# A helical minibinder against an AsnC/Lrp ligand binding domain

## The starting interface

The target was an AsnC/Lrp ligand binding domain-containing protein from Actinomycetota.

Target sequence: MGFDVEVVVTLKAAPTDVLMKELDHHFEVAGHQPGTKTVELIEHVAVADEADAIAFVKSLVLEAIPPNAVITSITAIPG

Starting design: MSLRERLRRRLEIREAYEEKLENLLEALIANLEQVFEKMEEVLEDPDSEDAEKRLEHLMKRFLQTRNFFSSQFKKALEEYEEALEEAEEEEQ

Predicted complex (target, then binder):
């Protein structure tokens, strides 16, 4: 019952270890491939409507990332 | 449009609104229960290095959850009121 919402965030510079540790506390999965300026986040939410799940996780991510960062992808997967 | 048809249409609008409210309430409750479950897990080992940070995060998540769904309830009410106004205009 719910969605796994996958979010890709693009930063101005590669994420610091401090940022990645904080994101790991906020989200179920926080990952970064070395050599990139992107962070991959996954959060499960108990929301039956796909659009509501996306909106909810988007609001969570925007509060956790630097203000100059951009969400470049958001995908909800039932599960 | 007959009186029966106008009443049926307004009933359909109300039923859609009630279903939206039920879905929002169920989602609010489920997500708050998840926050509580995680808080209980942290409190089982309160001396862990990250316990205070995890509780701080969970408190923020509680407020984010409450605020998001509160705004969704207000939005659902506004949409319901707009749907009723549109129905009334089309009946004239």
């Amino acid at each position: 019952m719910g969605f796994d919402v996958e979010v890709v965030v693009t930063l101005k510079a590669a994420p610091t270890d401090v940022l990645m540790k904080e994101l790991d506390h906020h989200f179920e999965v926080a990952g970064h491939q070395p050599g990139t300026k992107t962070v991959e986040l996954i959060e499960h939410v108990a929301v039956a409507d796909e659009a509501d799940a996306i909106a909810f996780v988007k609001s969570l991510v925007l509060e956790a990332i630097p203000p100059n960062a951009v969400i470049t992808s958001i995908t909800a997967i039932p599960g | 449009m007959s009186l029966r048809e106008r009443l049926r249409r307004r009933l359909e609008i109300r039923e859609a609104y009630e279903e939206k409210l039920e879905n929002l309430l169920e989602a609010l409750i489920a997500n708050l229960e998840q926050v509580f479950e995680k808080m209980e897990e942290v409190l089982e080992d309160p001396d862990s290095e990250d316990a205070e940070k995890r509780l701080e995060h969970l408190m923020k998540r509680f407020l984010q959850t409450r605020n998001f769904f509160s705004s969704q309830f207000k939005k659902a009410l506004e949409e319901y009121e707009e749907a009723l106004e549109e129905a009334e205009e089309e009946e004239q």

All structures were modeled, and every binding outcome is a prediction drawn from them rather than a measurement.

The 92-residue binder met the target with two helices. On helix 1, K20 formed a salt bridge with target D52, A27 rested against target V47, and N31 hydrogen-bonded to the backbone of target A46. On helix 2, K53 paired with target E22, and H57 lay against target H25 and H26. Binder R61 engaged the target's H26 backbone, E43 and L60, while Q64 met target L60 and E63. Binder T65, F68 and F69 gathered around target F56.

## The acidic patch and the middle of helix 2

Trial 1 introduced Q34R+K38R+K75R, and the predicted hold on the target was looser than that of the starting design. Binder Q34 and K38 had made little contact, whereas R34 and R38 formed salt bridges with target E28 and E43, respectively. Position 75 stayed unengaged. Binder F69 lost contact with target F56, a possible cost, though the contacts did not clearly explain the decline.

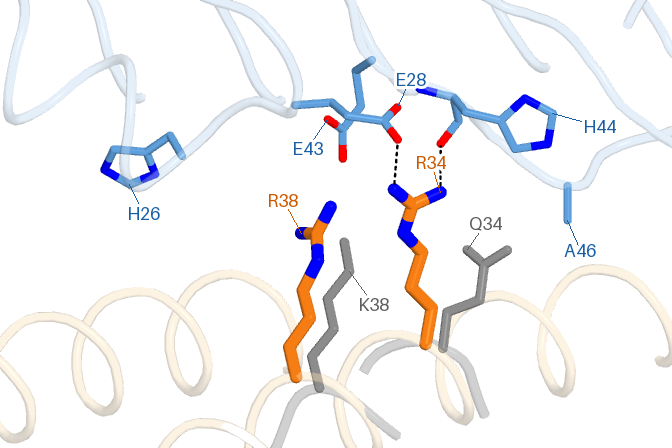
Q34R+K38R near target E28, E43 and H44, with old side chains gray, new ones orange and target residues blue, as in all close-ups. Here and below, any dashes link polar atoms that lie close in one sampled model; the discussion ignores those that don't recur across predictions.

In trial 2, Q34E+R61S+F68R greatly weakened predicted binding, and no reliable complex emerged. Serine is too short to reproduce R61's polar contacts, while arginine put a charge where F68 had covered target A55 and F56. E34 may also have been repelled by the acidic patch of target E28 and E43.

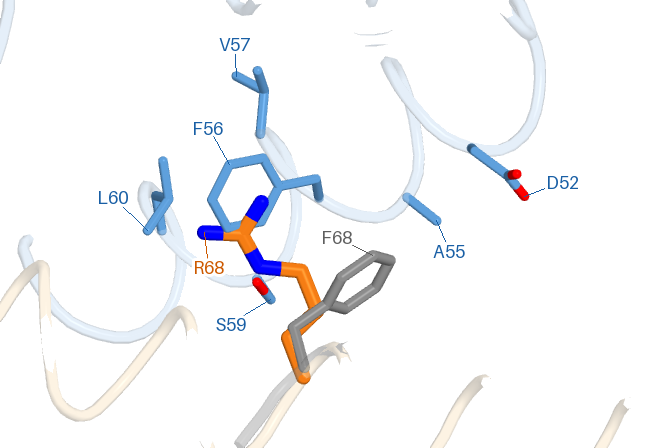
F68R laid onto the earlier pose, near target D52, A55 and F56.

K53A+R54H+R61F, in trial 3, was predicted to be strongly unfavorable. The binder could not be placed with confidence. R54 had made no steady contact, but the other substitutions removed the charges that paired with target E22 and E43, plausibly explaining the loss.

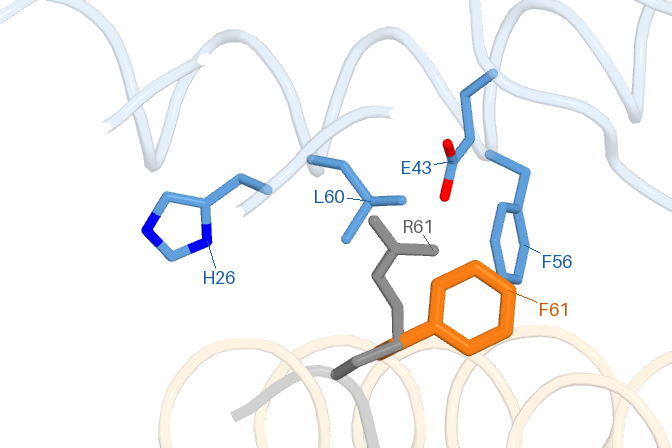
R61F beside target H26, E43, F56 and L60.

For R61T+Q64W+F68L in trial 4, the computed verdict was also strongly unfavorable, with the pose left uncertain. Threonine lacks arginine's reach and charge, tryptophan may have crowded target L60 and E63, and leucine offered target F56 no aromatic face. Their separate effects were unresolved.

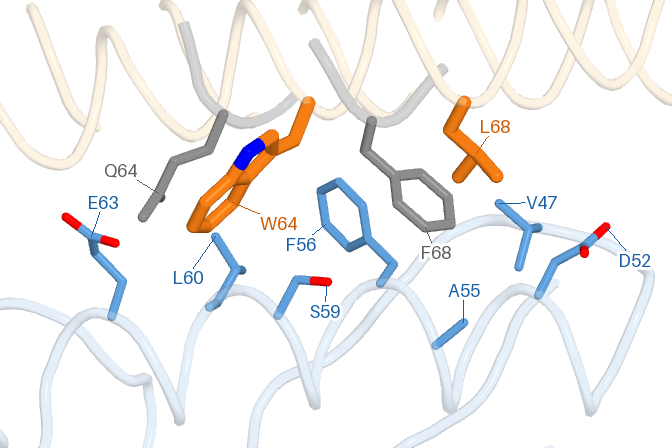
Q64W+F68L near target A55, F56, L60 and E63.

## The target's strand and histidine pair

With A30E+N31D+Q34R in trial 5, the modeled hold was neither firmer nor looser than that of the current lead, still the starting design. D31 kept asparagine's hydrogen bond to the target A46 backbone and added contact with V45. E30 and R34 settled against target A46 and H44, previously only grazed. Losses elsewhere, including the bridge from binder K20 to target D52, may have offset these gains.

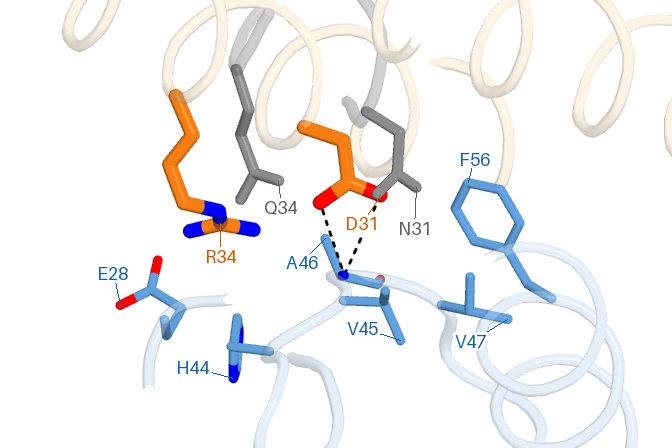
N31D+Q34R alongside target E28, H44, V45 and A46.

In trial 6, Q34R+R54E+H57I improved predicted binding, and the variant became the current lead. R34 now combined a salt bridge to target E28 with a hydrogen bond to the H44 backbone. I57 kept the old histidine's contacts with target H25 and H26, presenting a nonpolar surface to their rings, while E54 only brushed H25. Because Q34R had also appeared in trials without a gain, it could not be credited alone.

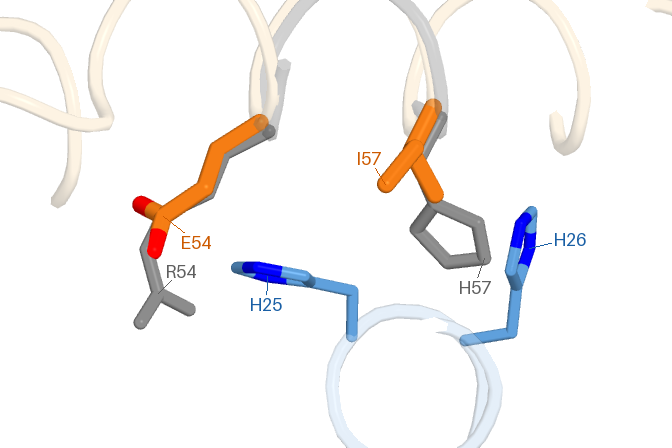
H57I+R54E next to target H25 and H26.

R34Y+E54R+F68P, in trial 7, was expected to be highly unfavorable for binding and gave no dependable pose. Tyrosine could not maintain the salt bridge to target E28, and E54R reversed the charge near target H25. Proline removed the ring at binder position 68 and probably disturbed helix 2.

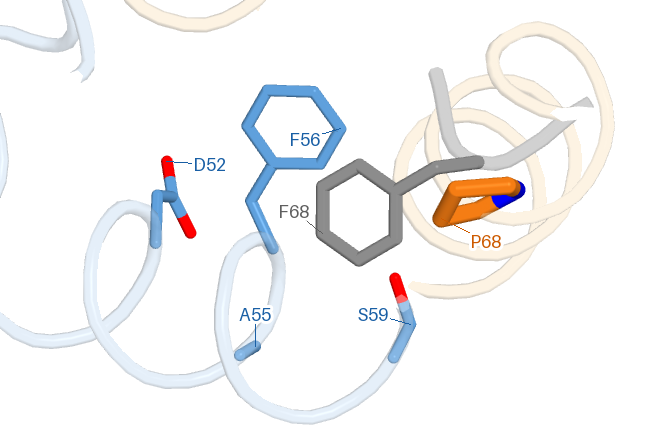
F68P superimposed on the earlier pose, near target A55 and F56.

## Around target F56 and the acidic edges

Trial 8 combined L25R+T65I+F69Y, for a sharply unfavorable predicted verdict. The binding arrangement was unresolved. Binder L25 had lain outside the interface, so a charge there may have affected the fold. Binder T65 and F69 had both touched target F56, where extra bulk or a hydroxyl may have fitted poorly.

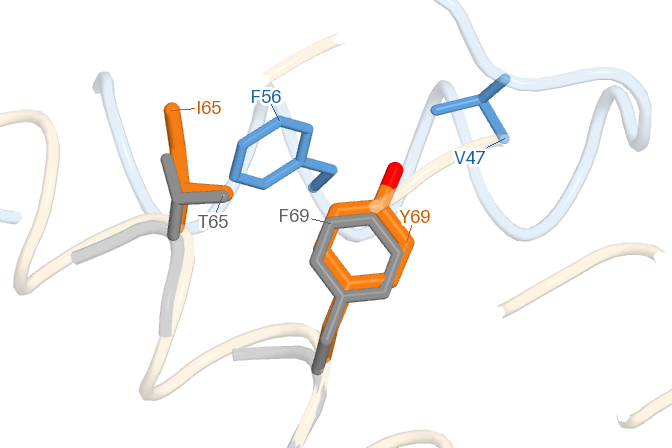
F69Y+T65I overlaid on the earlier pose, by target V47 and F56.

Judged against the current lead, A27L+F68L+F69Y in trial 9 had a far looser computed hold, without a credible pose. Binder A27 had sat against target V47, possibly leaving no room for leucine. Both binder phenylalanines that contacted target F56 were altered as well.

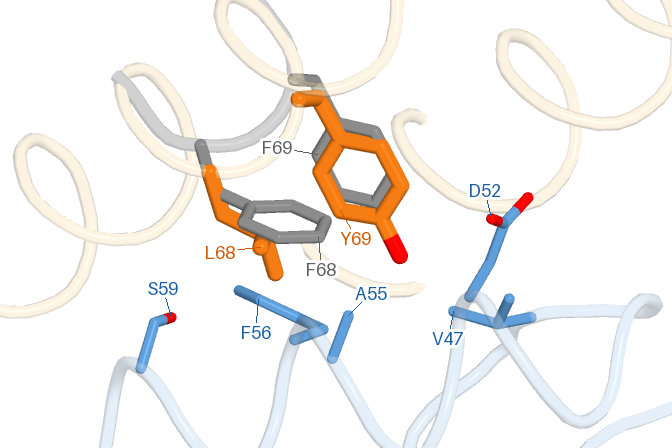
F68L+F69Y placed on the earlier pose, near target V47, A55 and F56.

In trial 10, K20R+K38R+K53H strengthened predicted binding, and all three substitutions were carried forward. R20 bridged target D49 as well as D52, and R38 turned a marginal contact with target E43 into a salt bridge. H53 exchanged lysine's salt bridge to target E22 for a hydrogen bond and stayed against H25. Arginine's broad charged group may have suited these carboxylates, although K38R had also been part of the weaker variant in trial 1.

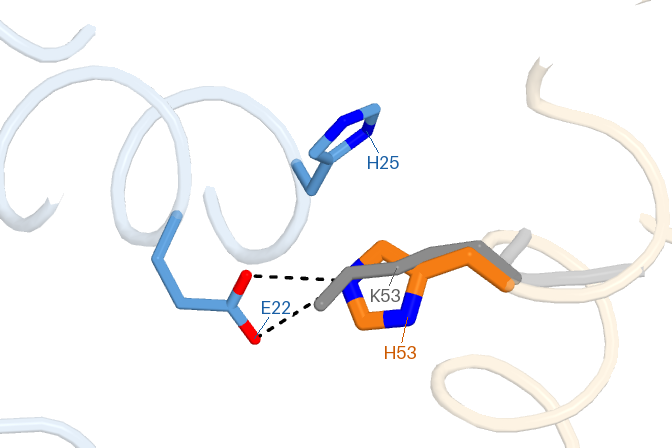
K53H beside target E22 and H25.

M1S+N31A+T65I, in trial 11, was modeled as very unfavorable for binding. Position 1 remained outside the interface, A31 lost the hydrogen bond to the target A46 backbone, and I65 only skimmed target F56. The binder shifted, breaking its bridges from R20 to target D52 and from R38 to target E43, and bringing its E54 near the like-charged target E22. This suggested that position 31 or 65 helped to set the alignment.

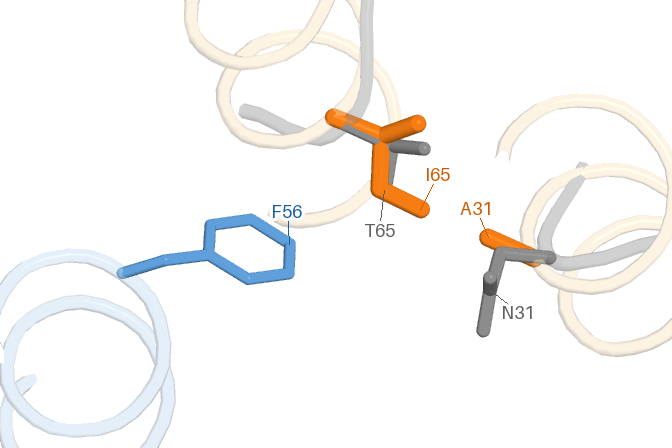
N31A+T65I near target F56, with the old binder laid onto the new pose.

For R34F+F68H+Q72H in trial 12, the predicted verdict was heavily unfavorable. F34 kept none of arginine's contacts with target E28 and H44. H68 still lay against target A55 and F56, but with a smaller, more polar ring. Position 72 stayed marginal, moving from target D52 to A55. The loss at position 34 was the most visible candidate cause.

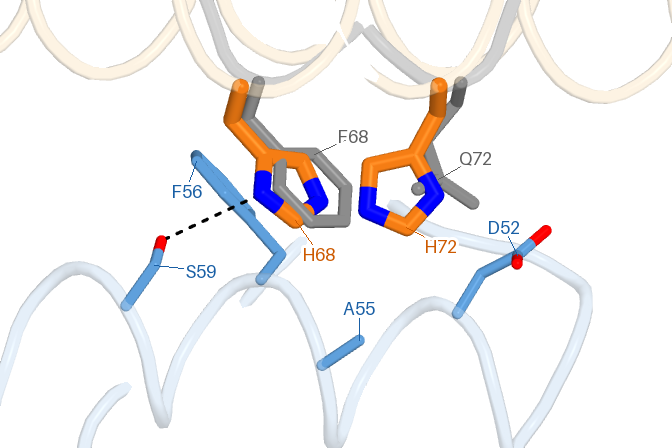
F68H+Q72H by target D52, A55 and F56.

## Polar contacts along both helices

With L24F+N31F+Q64Y in trial 13, the expected hold was much looser than the current lead's, and no convincing complex formed. Binder L24 had only grazed target D52, but N31 and Q64 had hydrogen-bonded to target A46 and E63. Bulky rings probably disrupted these close polar fits.

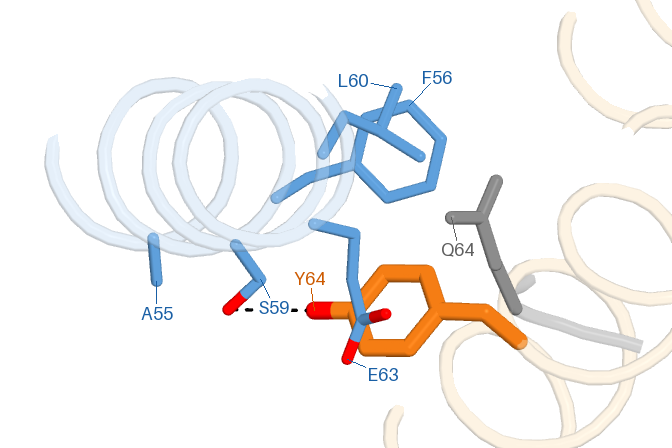
Q64Y near target F56, S59, L60 and E63.

In trial 14, N31I+E54M+Q64R greatly reduced predicted binding. I31 touched target F56 but could not hydrogen-bond to the A46 backbone, and M54 retained contact with target H25. R64 formed a salt bridge with target E63, while binder R38 lost its bridge to E43. The new charge pair apparently could not compensate for the losses.

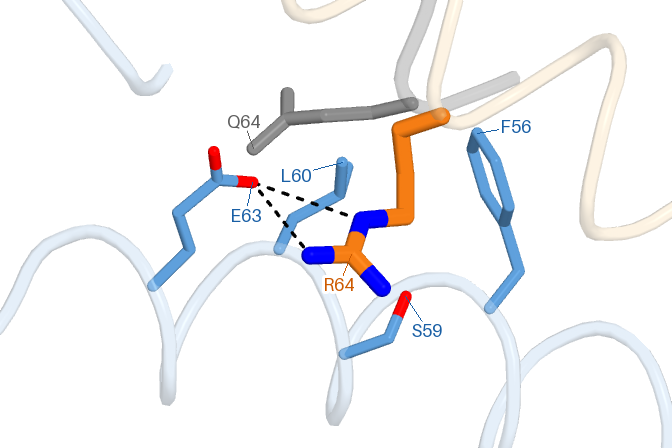
Q64R among target S59, L60 and E63.

L24M+R61H+Q64E, in trial 15, was predicted to be strongly unfavorable and left the binder's placement in doubt. Position 24 had been peripheral. Histidine probably could not span the target's H26 backbone and E43 as R61 had, and E64 set a negative charge beside target E63.

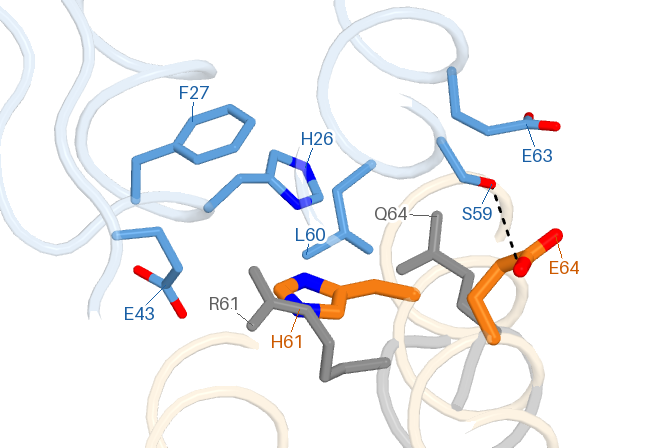
Q64E+R61H near target H26, E43, L60 and E63.

For A30G+H53N+E54Q in trial 16, the computed verdict was unfavorable. G30, like alanine, hardly reached target A46. N53 lost the hydrogen bond to target E22, and both N53 and Q54 drew back from target H25. Thinner coverage of that ring was a plausible cause.

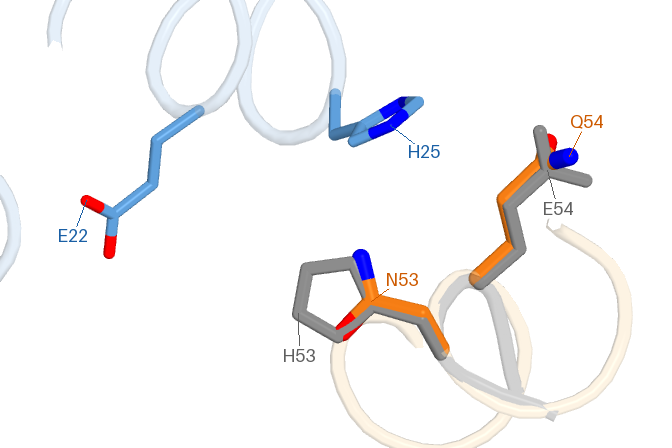
H53N+E54Q beside target E22 and H25.

With A27G+N31D+E78R in trial 17, the predicted hold was firmer, making this variant the current lead. G27 gave up contact with target V47, and position 78 stayed away from the target. D31 preserved the hydrogen bond to the target A46 backbone and touched V45 in place of F56. Binder R38 gained a hydrogen bond to the target H26 backbone and binder K60 a bridge to target E63, although R20 released target D52. Glycine may have allowed a small adjustment in fit, but no substitution was isolated.

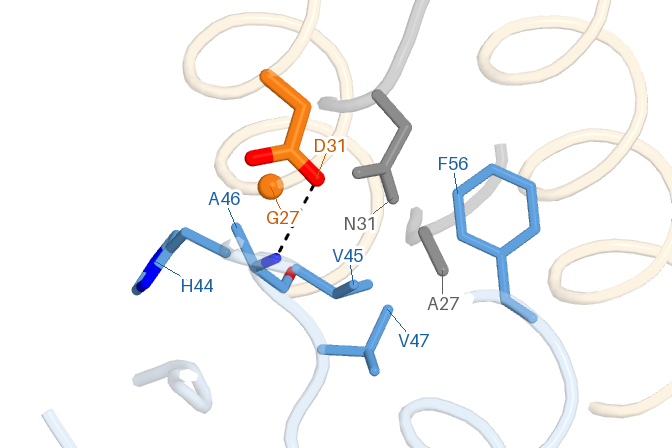
N31D+A27G along target V45, A46 and V47.

In trial 18, E19Q+F69R+Q72V severely weakened predicted binding, with no trustworthy pose. Binder E19 had made no steady contact. Valine removed the hydrogen bond from Q72 to target D52. F69 had only brushed target A46, but a charge there may have disturbed nonpolar packing nearby.

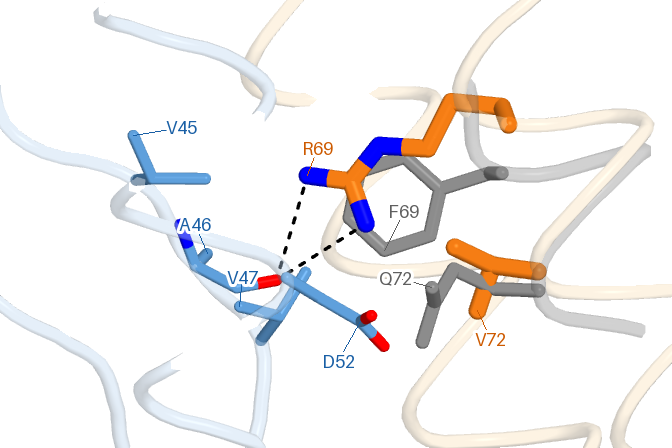
F69R+Q72V near target A46, V47 and D52.

## The complete interface

The best design came from trial 17 and carried K20R+A27G+N31D+Q34R+K38R+K53H+R54E+H57I+E78R. Its interface was modeled with confidence, and it was predicted to bind far better than the starting design.

Final design: MSLRERLRRRLEIREAYEERLENLLEGLIADLERVFERMEEVLEDPDSEDAEHELEILMKRFLQTRNFFSSQFKKALREYEEALEEAEEEEQ

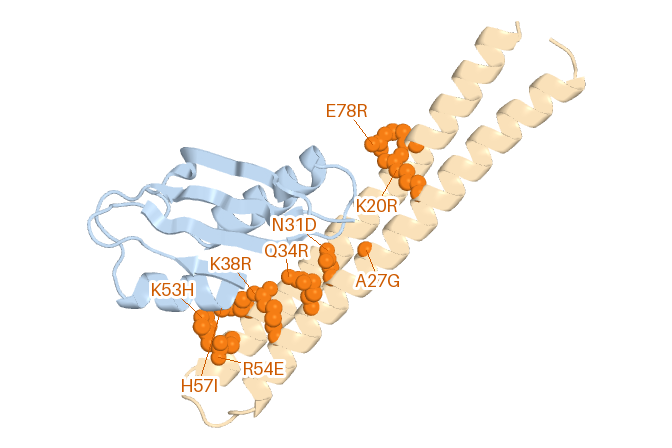
The final complex, with the target pale blue, the binder pale orange and side chains that differ from the start as orange spheres.

## What the target wants from a binder

Substitutions were always tested in groups, so these preferences are inferences. On helix 1, the predictions favored asparagine or aspartate at position 31, hydrogen-bonded to the target A46 backbone, and a small residue at 27. The best design placed arginines at 34 and 38 against target E28 and E43.

On helix 2, the predictions favored keeping R61 for the target's H26 backbone and E43, Q64 for target L60 and E63, and F68 for the surface around target V45, V47 and F56. Binder H53, E54 and I57 covered target E22, H25 and H26. At the edges, binder D50 paired with target K21, K60 with target E63, and Q72 and K75 with target D52.

Every variant that replaced binder R61, Q64, T65, F68 or F69 was predicted to bind far worse, as was every one with a nonpolar residue at 31 or an aromatic residue at 34. The predictions favored avoiding those changes, and an added salt bridge did not by itself ensure a gain.